Interviewer: The target is a TfoX/Sxy family protein from an Actinomycetes bacterium.

Target sequence: MTDEPEAYRRLVEALLASDPAVSEAQMMGMPSLKLGSKMFGGLTGGHLVLRIGRGRAGELIESGRAKPFDPSGRDRPMKDWAMFPEPDDDWLALAEEAKGQTL

Starting nanobody sequence: QVQLVESGGGLVQPGGRLRLSCAASGFTGDILLVQWYRQSPGTERELVAAINFDDGETDYGDSVKGRFTISRDNAKTTVYLEMNSLKPEDTATYYCSAFYEFAFYWGRGTQVTVSS

In silico complex, binder last:
Amino acid sequence: MTDEPEAYRRLVEALLASDPAVSEAQMMGMPSLKLGSKMFGGLTGGHLVLRIGRGRAGELIESGRAKPFDPSGRDRPMKDWAMFPEPDDDWLALAEEAKGQTL
Amino acid sequence: QVQLVESGGGLVQPGGRLRLSCAASGFTGDILLVQWYRQSPGTERELVAAINFDDGETDYGDSVKGRFTISRDNAKTTVYLEMNSLKPEDTATYYCSAFYEFAFYWGRGTQVTVSS
């Protein structure tokens, strides 16, 4: 059983219900969100990660609303991505923003 | 089925060179990160090199800086590790890993042995 926050499941259900181009994939219990074939978000280690564009990602990180997403572990964050470690009521709005920039 | 296959390992004398390849197949979306690790018996895996597909930036373990180069082909289906000035301490099984859809995938490894 995956250990996903209820906030993540709620945002996935909302996106799937509202946009037929959105799909969910899972690999080894690590869910992801795609628009067509392009991944724009997912859940890693219980944290929401979103491909939200480097300008917006930078703003969110600078303000303390998000953290850098660094899957390498070598202080080389993915510049277009941001990580959201705590479930939050605005996760759906952030996910919709990331989806809107995925074209 | 996603798959990574390493090749190019072998036996080489100290001071020699090898080029390792990591061929990726079955990946239908974006790979975000590829890494080379190595492991000798009785040790933990050690990061050798990494390349971020997001911006093309590379990184290296301290013991290989200046001697090894990670690169990718233009089709982005193969990642290379060019190893120069090889030393006996570089002897290890070399593994390729790819970060794809928030999971790491690993190849089976290729053996590099540096010995006179």

Designer: All effects on binding are estimated from computed structures, and none has been tested experimentally.

Interviewer: The first mutant is Leu33→His + Glu101→Leu. Binder Leu33 rests against target Ser72, while Glu101 forms a salt bridge with target Lys34 and touches Met39. What happens?

Designer: It is predicted to bind worse than the starting design. No reliable binding arrangement emerges, so the contacts cannot tell us which substitution is responsible.

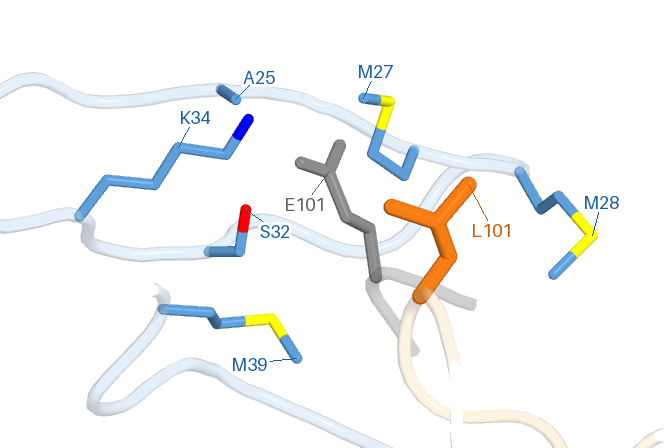
Glu101→Leu near target Lys34 and Met39, with the old side chain gray, the new one orange and target residues blue. Each close-up shows one of several predicted models, with close polar atoms joined by dashes; the text counts only contacts that most of the models share.

Interviewer: What about Asp59→Gly + Tyr100→Trp? Asp59 only grazes target Arg74 and Arg76, as Tyr100 does target Lys34.

Designer: That comes out behind in the prediction, with no dependable placement. Glycine may loosen the backbone, or tryptophan may crowd its neighbors, but neither effect is isolated.

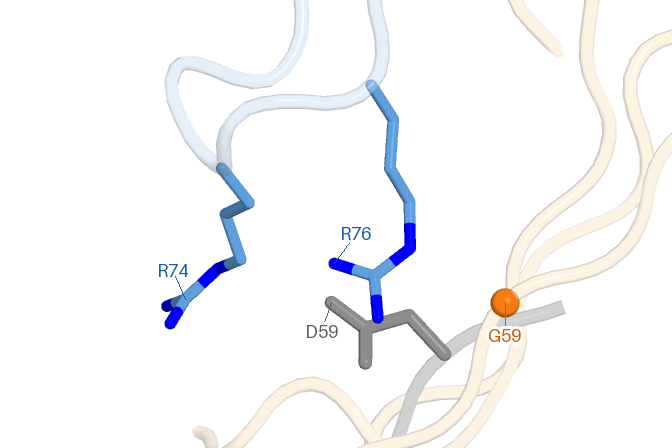
Asp59→Gly beside target Arg74 and Arg76.

Interviewer: And Glu57→Lys + Glu101→Asp? These glutamates pair with target Lys79 and Lys34, respectively.

Designer: The combination is predicted to diminish binding, and the complex is uncertain. Lysine would put positive charge beside target Lys79, a plausible penalty, though the shorter acid at 101 could also matter.

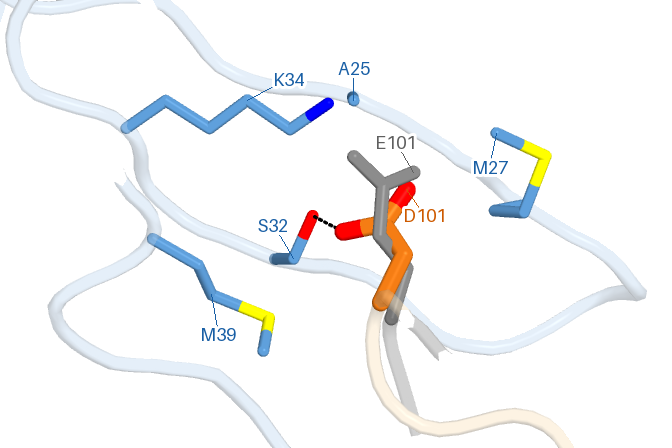
Glu101→Asp near target Lys34 and Met39.

Interviewer: Next is Glu101→Arg + Phe102→Leu, both in the CDR3 loop. Glu101 pairs with target Lys34, and Phe102 fills a target pocket that includes Met30, Met39, Val49, Phe69 and Trp81.

Designer: This mutant is predicted to bind worse, leaving the starting design as the running best. It finds no convincing fit. Arginine might repel target Lys34, but the two substitutions cannot be judged separately here.

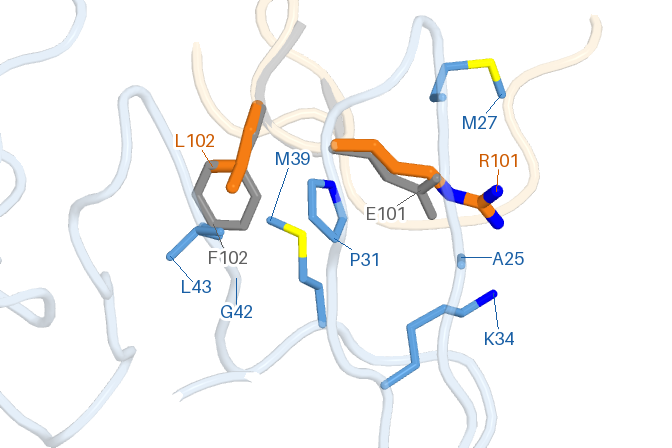
Glu101→Arg + Phe102→Leu with target Lys34, Met39 and Gly42.

Interviewer: How does Tyr105→Arg fare? That CDR3 tyrosine lies against target Met27.

Designer: Predicted binding is about the same, so it is not kept. Arginine merely brushes target Met28, suggesting that the tyrosine's contact is dispensable in this design.

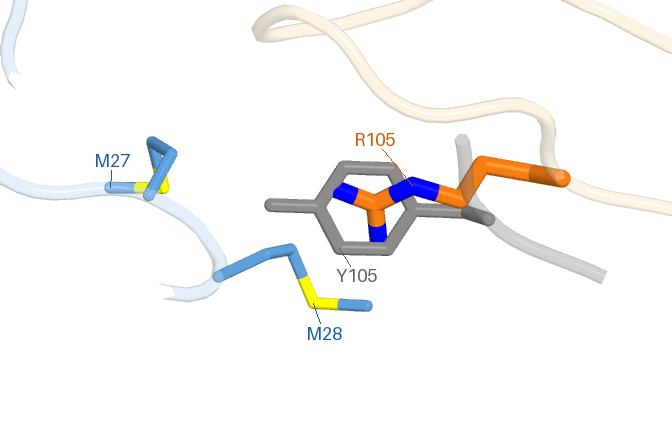
Tyr105→Arg beside target Met27 and Met28.

Interviewer: Consider Asp54→Glu + Ala103→Val. In CDR2, Asp54 touches target Met78, hydrogen-bonds to the Lys79 backbone and sits near Asp80. Ala103 contacts target Met28.

Designer: It comes out far ahead in the prediction and becomes the running best. Glu54, though still near target Asp80, forms a salt bridge with target Arg51 and a hydrogen bond to Trp81. Val103 covers target Met27 and Met28, and binder Tyr37 gains a hydrogen bond to target Arg74. Longer reach and added nonpolar surface may both contribute.

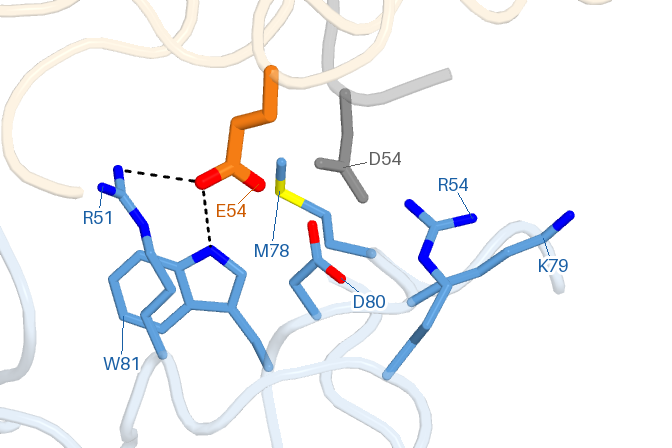
Asp54→Glu among target Arg51, Asp80 and Trp81.

Interviewer: From there, what does Asp30→Gln + Phe104→Tyr do? Asp30, in CDR1, pairs with target Lys38, and Phe104 rests on target Pro71 and Ser72.

Designer: It is predicted to diminish binding. Gln30 hydrogen-bonds to target Arg51, and Tyr104 to the backbone of target Pro71. However, binder Glu54 loses its bridge to Arg51, binder Tyr37 loses its hydrogen bond, and binder Asp55 switches from target Arg54 to Lys79. The new bonds probably fail to repay the disrupted charge pairs.

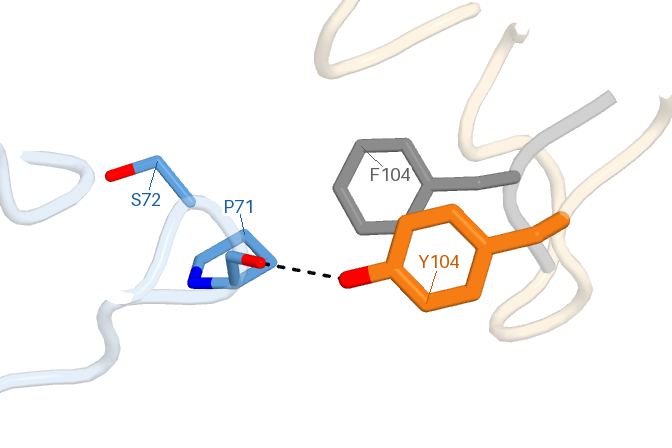
Phe104→Tyr beside target Pro71 and Ser72.

Interviewer: Then comes Glu101→Leu + Phe104→Trp. Glu101 still pairs with target Lys34, and Phe104 lies on target Pro71 and Ser72.

Designer: This one is predicted to bind better, and both substitutions carry forward. Leu101 meets target Met27, while Trp104 preserves the old ring's contacts and hydrogen-bonds to the backbone of target Pro71. Together, these apparently outweigh the surrendered salt bridge.

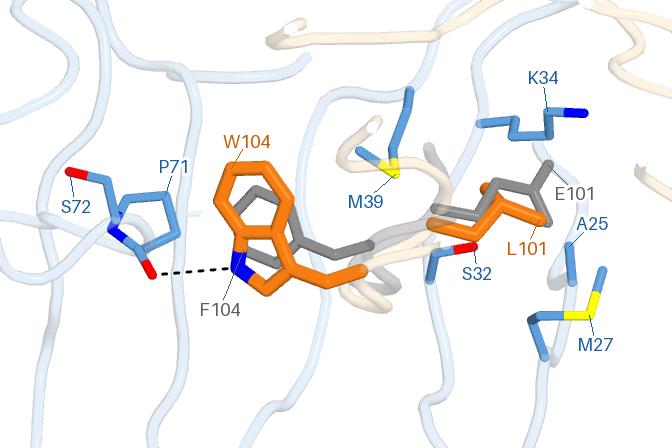
Glu101→Leu + Phe104→Trp with target Met27, Lys34, Pro71 and Ser72.

Interviewer: What of Tyr100→Pro? The tyrosine now makes only glancing contact with target Met27.

Designer: It is predicted to bind far worse, with no trustworthy placement. So faint a contact hardly explains that. Proline restricts the backbone and removes an amide hydrogen, so it may distort CDR3.

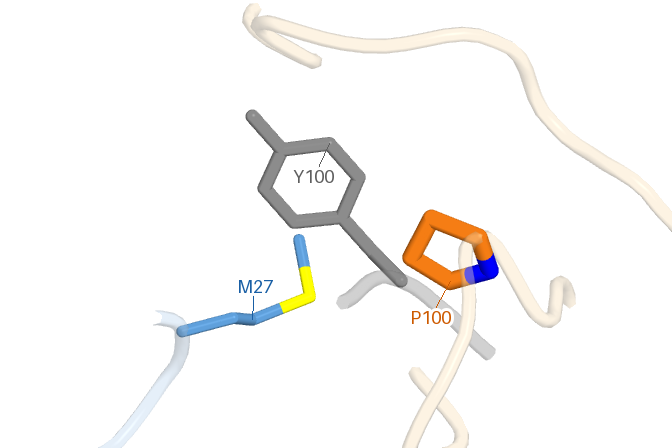
Tyr100→Pro near target Met27.

Interviewer: Take Leu33→Asp + Asp55→Thr. Leu33 now touches target Met78, and Asp55 forms a salt bridge with target Arg54.

Designer: The pair comes out behind in the prediction. Asp33 bridges to target Arg76 and Thr55 touches target Asp80, but binder Glu54 loses its hydrogen bond to target Trp81. Even with extra packing elsewhere, the new charge pair seems a poor exchange for the original contacts.

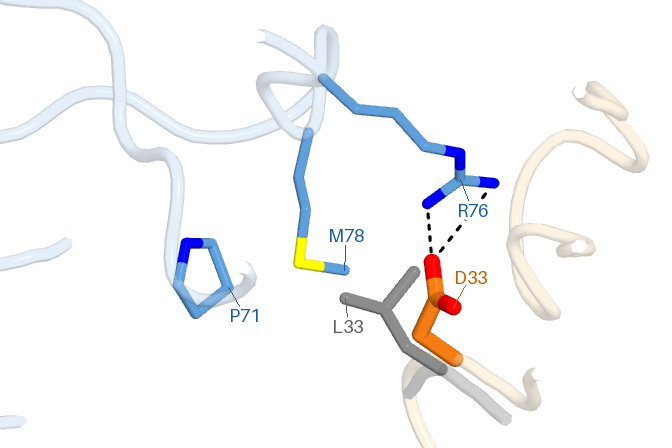
Leu33→Asp among target Pro71, Arg76 and Met78.

Interviewer: What about Phe102→Leu alone? The ring still occupies the target pocket, touching residues such as Met30, Met39, Phe69 and Trp81.

Designer: It is predicted to boost binding and gives the new running best. Leucine contacts a smaller patch: target Met39, Gly42, Val49 and Phe69. Meanwhile, binder Asp59 gains a salt bridge with target Arg74, and binder Leu101 reaches target Met39. A smaller hydrophobic side chain may let the surrounding interface settle more comfortably, a benefit not seen in the earlier mutant with Arg101.

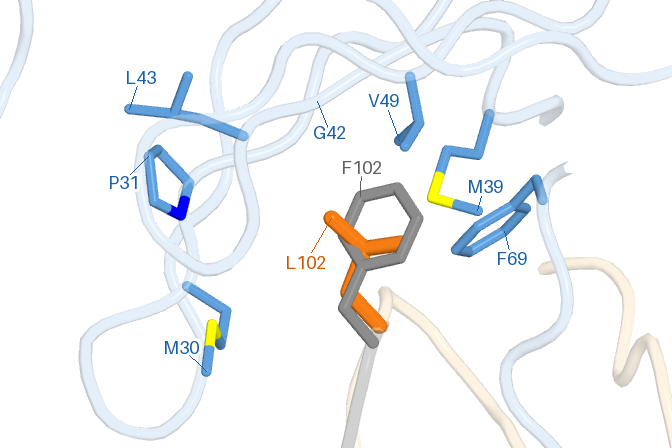
Phe102→Leu among target Met39, Gly42, Val49 and Phe69.

Interviewer: And Glu54→Asp + Leu102→Phe, restoring the starting residues? Glu54 engages target Arg51, Met78 and Trp81, while Leu102 sits in the pocket.

Designer: That is predicted to bind worse. Asp54 keeps the bonds to target Arg51 and Trp81, so they do not require glutamate's length. Phe102 spreads more widely, but binder Asp30, Leu101 and Val103 lose their contacts with target Lys38, Met39 and Met30, respectively. This fits the ring displacing its neighbors, although Asp54 may contribute.

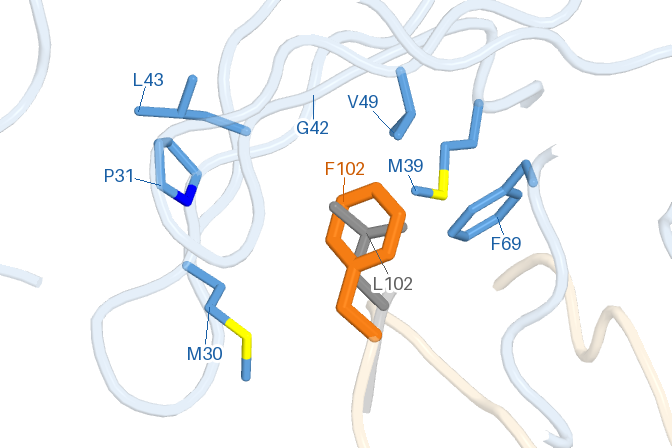
Leu102→Phe among target Met30, Met39, Val49 and Phe69.

Interviewer: How about Asp59→Ser + Leu102→Ser? Asp59 now bridges to target Arg74 and Arg76, and Leu102 nestles against target Met39, Val49 and Phe69.

Designer: It falls far behind in the prediction, without a credible complex. Serine supplies neither the charge for the arginines nor the nonpolar bulk for the pocket, and either loss could be costly.

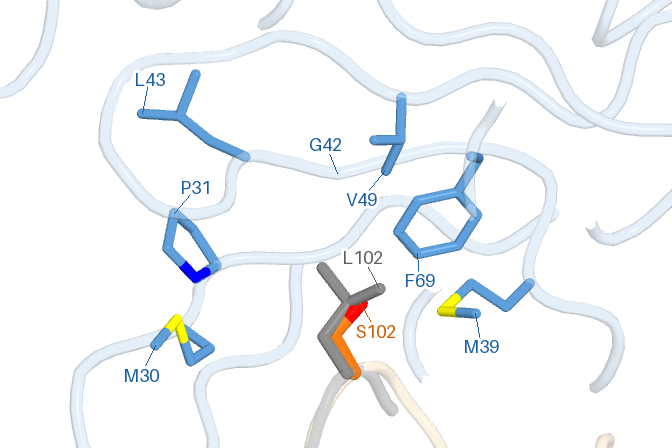
Leu102→Ser, overlaid on the earlier design's pose, near target Met39, Val49 and Phe69.

Interviewer: What happens with Phe99→Val? This CDR3 ring lies against target Phe69 and Pro71.

Designer: It is predicted to diminish binding sharply, and the nanobody's placement becomes uncertain. Valine is probably too short to replace the ring against those residues, and it may also support the loop less well.

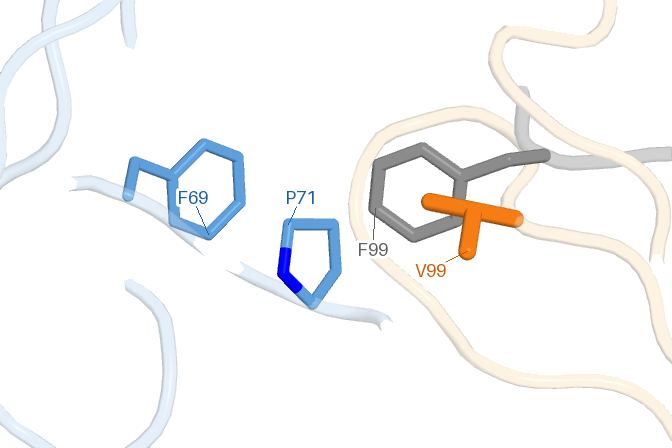
Phe99→Val beside target Phe69 and Pro71.

Interviewer: In CDR1, there is Leu32→Phe + Leu33→Phe. Both leucines touch target Met78, and Leu32 also meets target Met39 and Trp81.

Designer: The mutant is predicted to bind much worse. The rings retain those contacts, and Phe33 adds target Pro71, yet the salt bridges from binder Glu54 to target Arg51 and from binder Asp59 to target Arg74 disappear. The added bulk may hold those charged partners apart.

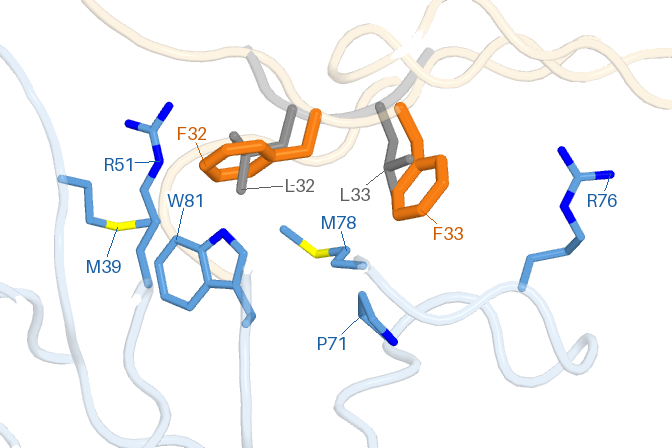
Leu32→Phe + Leu33→Phe with target Met39, Pro71, Met78 and Trp81.

Interviewer: And Glu54→Lys? The glutamate bonds with target Arg51 and Trp81 and touches Met78, while lying near the negatively charged Asp80.

Designer: It comes out far behind in the prediction. Lys54 sits against target Arg51, positive beside positive, and binder Asp30 and Asp59 lose their bridges to target Lys38 and Arg74. Complementing Arg51 appears to matter more than avoiding Asp80.

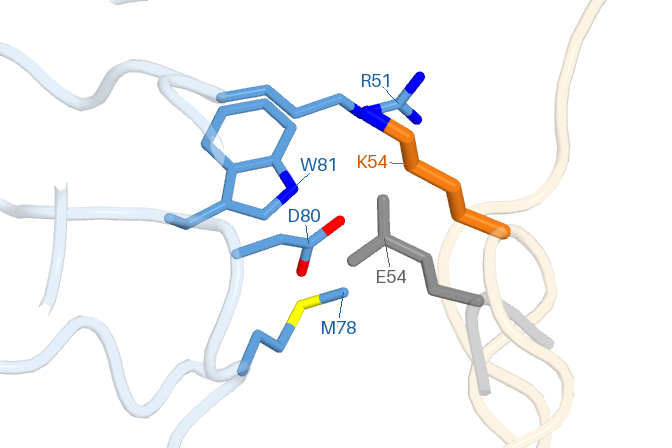
Glu54→Lys among target Arg51, Asp80 and Trp81.

Interviewer: What does Phe99→Val + Leu101→Ile do? Phe99 contacts target Phe69 and Pro71, and Leu101 contacts target Met27 and Met39.

Designer: It is predicted to bind far worse and has no reliable bound arrangement. Val99 alone already carries a large penalty, so this says little about isoleucine except that it offers no rescue.

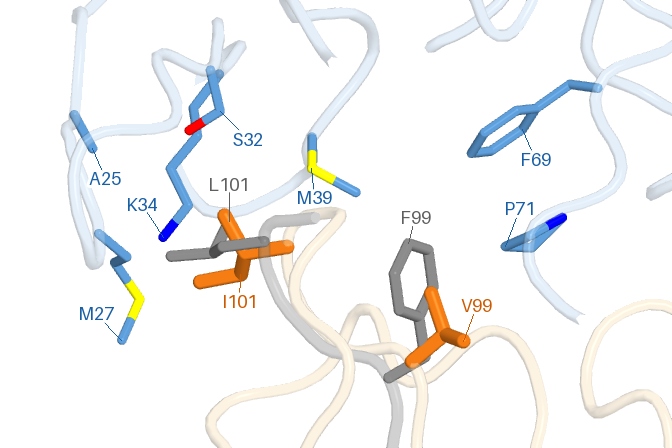
Phe99→Val + Leu101→Ile with target Met27, Met39, Phe69 and Pro71.

Interviewer: How does Phe53→Leu + Tyr105→Phe fare? Phe53, in CDR2, has no consistent target contact, and Tyr105 rests on target Met27.

Designer: It is predicted to boost binding and becomes the running best. Leu53 also lacks a consistent contact, while Phe105 touches target Met27 and Met28. Binder Tyr100 settles against Met27, though binder Glu54 and Leu101 let go of target Met78 and Met39. Dropping the hydroxyl may suit the methionines, but Leu53 could help indirectly.

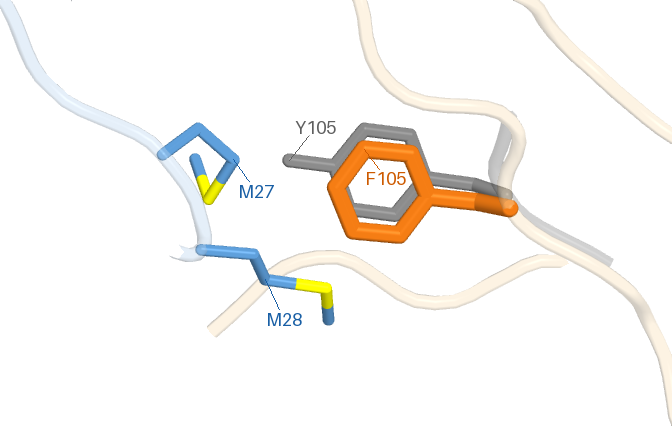
Tyr105→Phe beside target Met27 and Met28.

Interviewer: Which design is best overall?

Designer: The one carrying Phe53→Leu + Asp54→Glu + Glu101→Leu + Phe102→Leu + Ala103→Val + Phe104→Trp + Tyr105→Phe. It is predicted to bind far better than the start, with a confidently modeled interface.

Final sequence: QVQLVESGGGLVQPGGRLRLSCAASGFTGDILLVQWYRQSPGTERELVAAINLEDGETDYGDSVKGRFTISRDNAKTTVYLEMNSLKPEDTATYYCSAFYLLVWFWGRGTQVTVSS

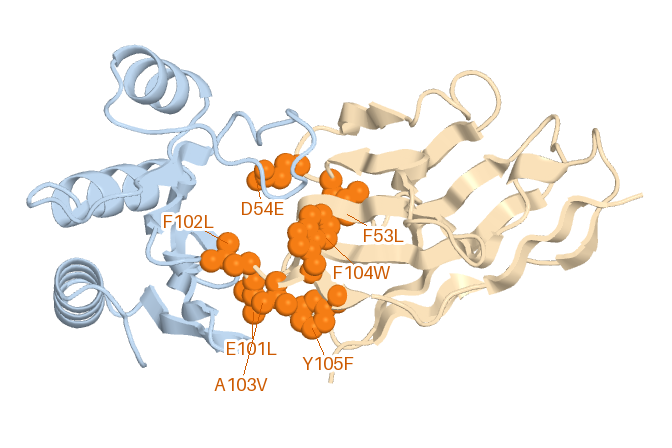
The whole final complex, with the target pale blue, the binder pale orange and side chains that differ from the start as orange spheres.

Interviewer: So what does this target want from a binder?

Designer: The predictions favor a hydrophobic CDR3 accompanied by acidic residues in the other loops. Binder Leu102 suits the pocket around target Met39, Val49 and Phe69 better than phenylalanine does. Binder Phe99 and Trp104 supply rings against target Pro71, while binder Tyr100, Leu101, Val103 and Phe105 cover the patch around target Met27. Leucines at binder positions 32 and 33 meet target Met78.

Among the charges, an acid at binder position 54 facing target Arg51 has the clearest support. Binder Asp30, Asp55 and Glu57 pair with target Lys38, Arg54 and Lys79, respectively, and binder Asp59 with target Arg74 and Arg76.

The predictions argue against lysine at binder position 54, valine at 99 and proline at 100. With less certainty, since these substitutions come in pairs, they also disfavor rings at 32 and 33, serine at 102, and removing the acids at 30, 55, 57 or 59. They tend to favor a new contact when the surrounding salt bridges survive it.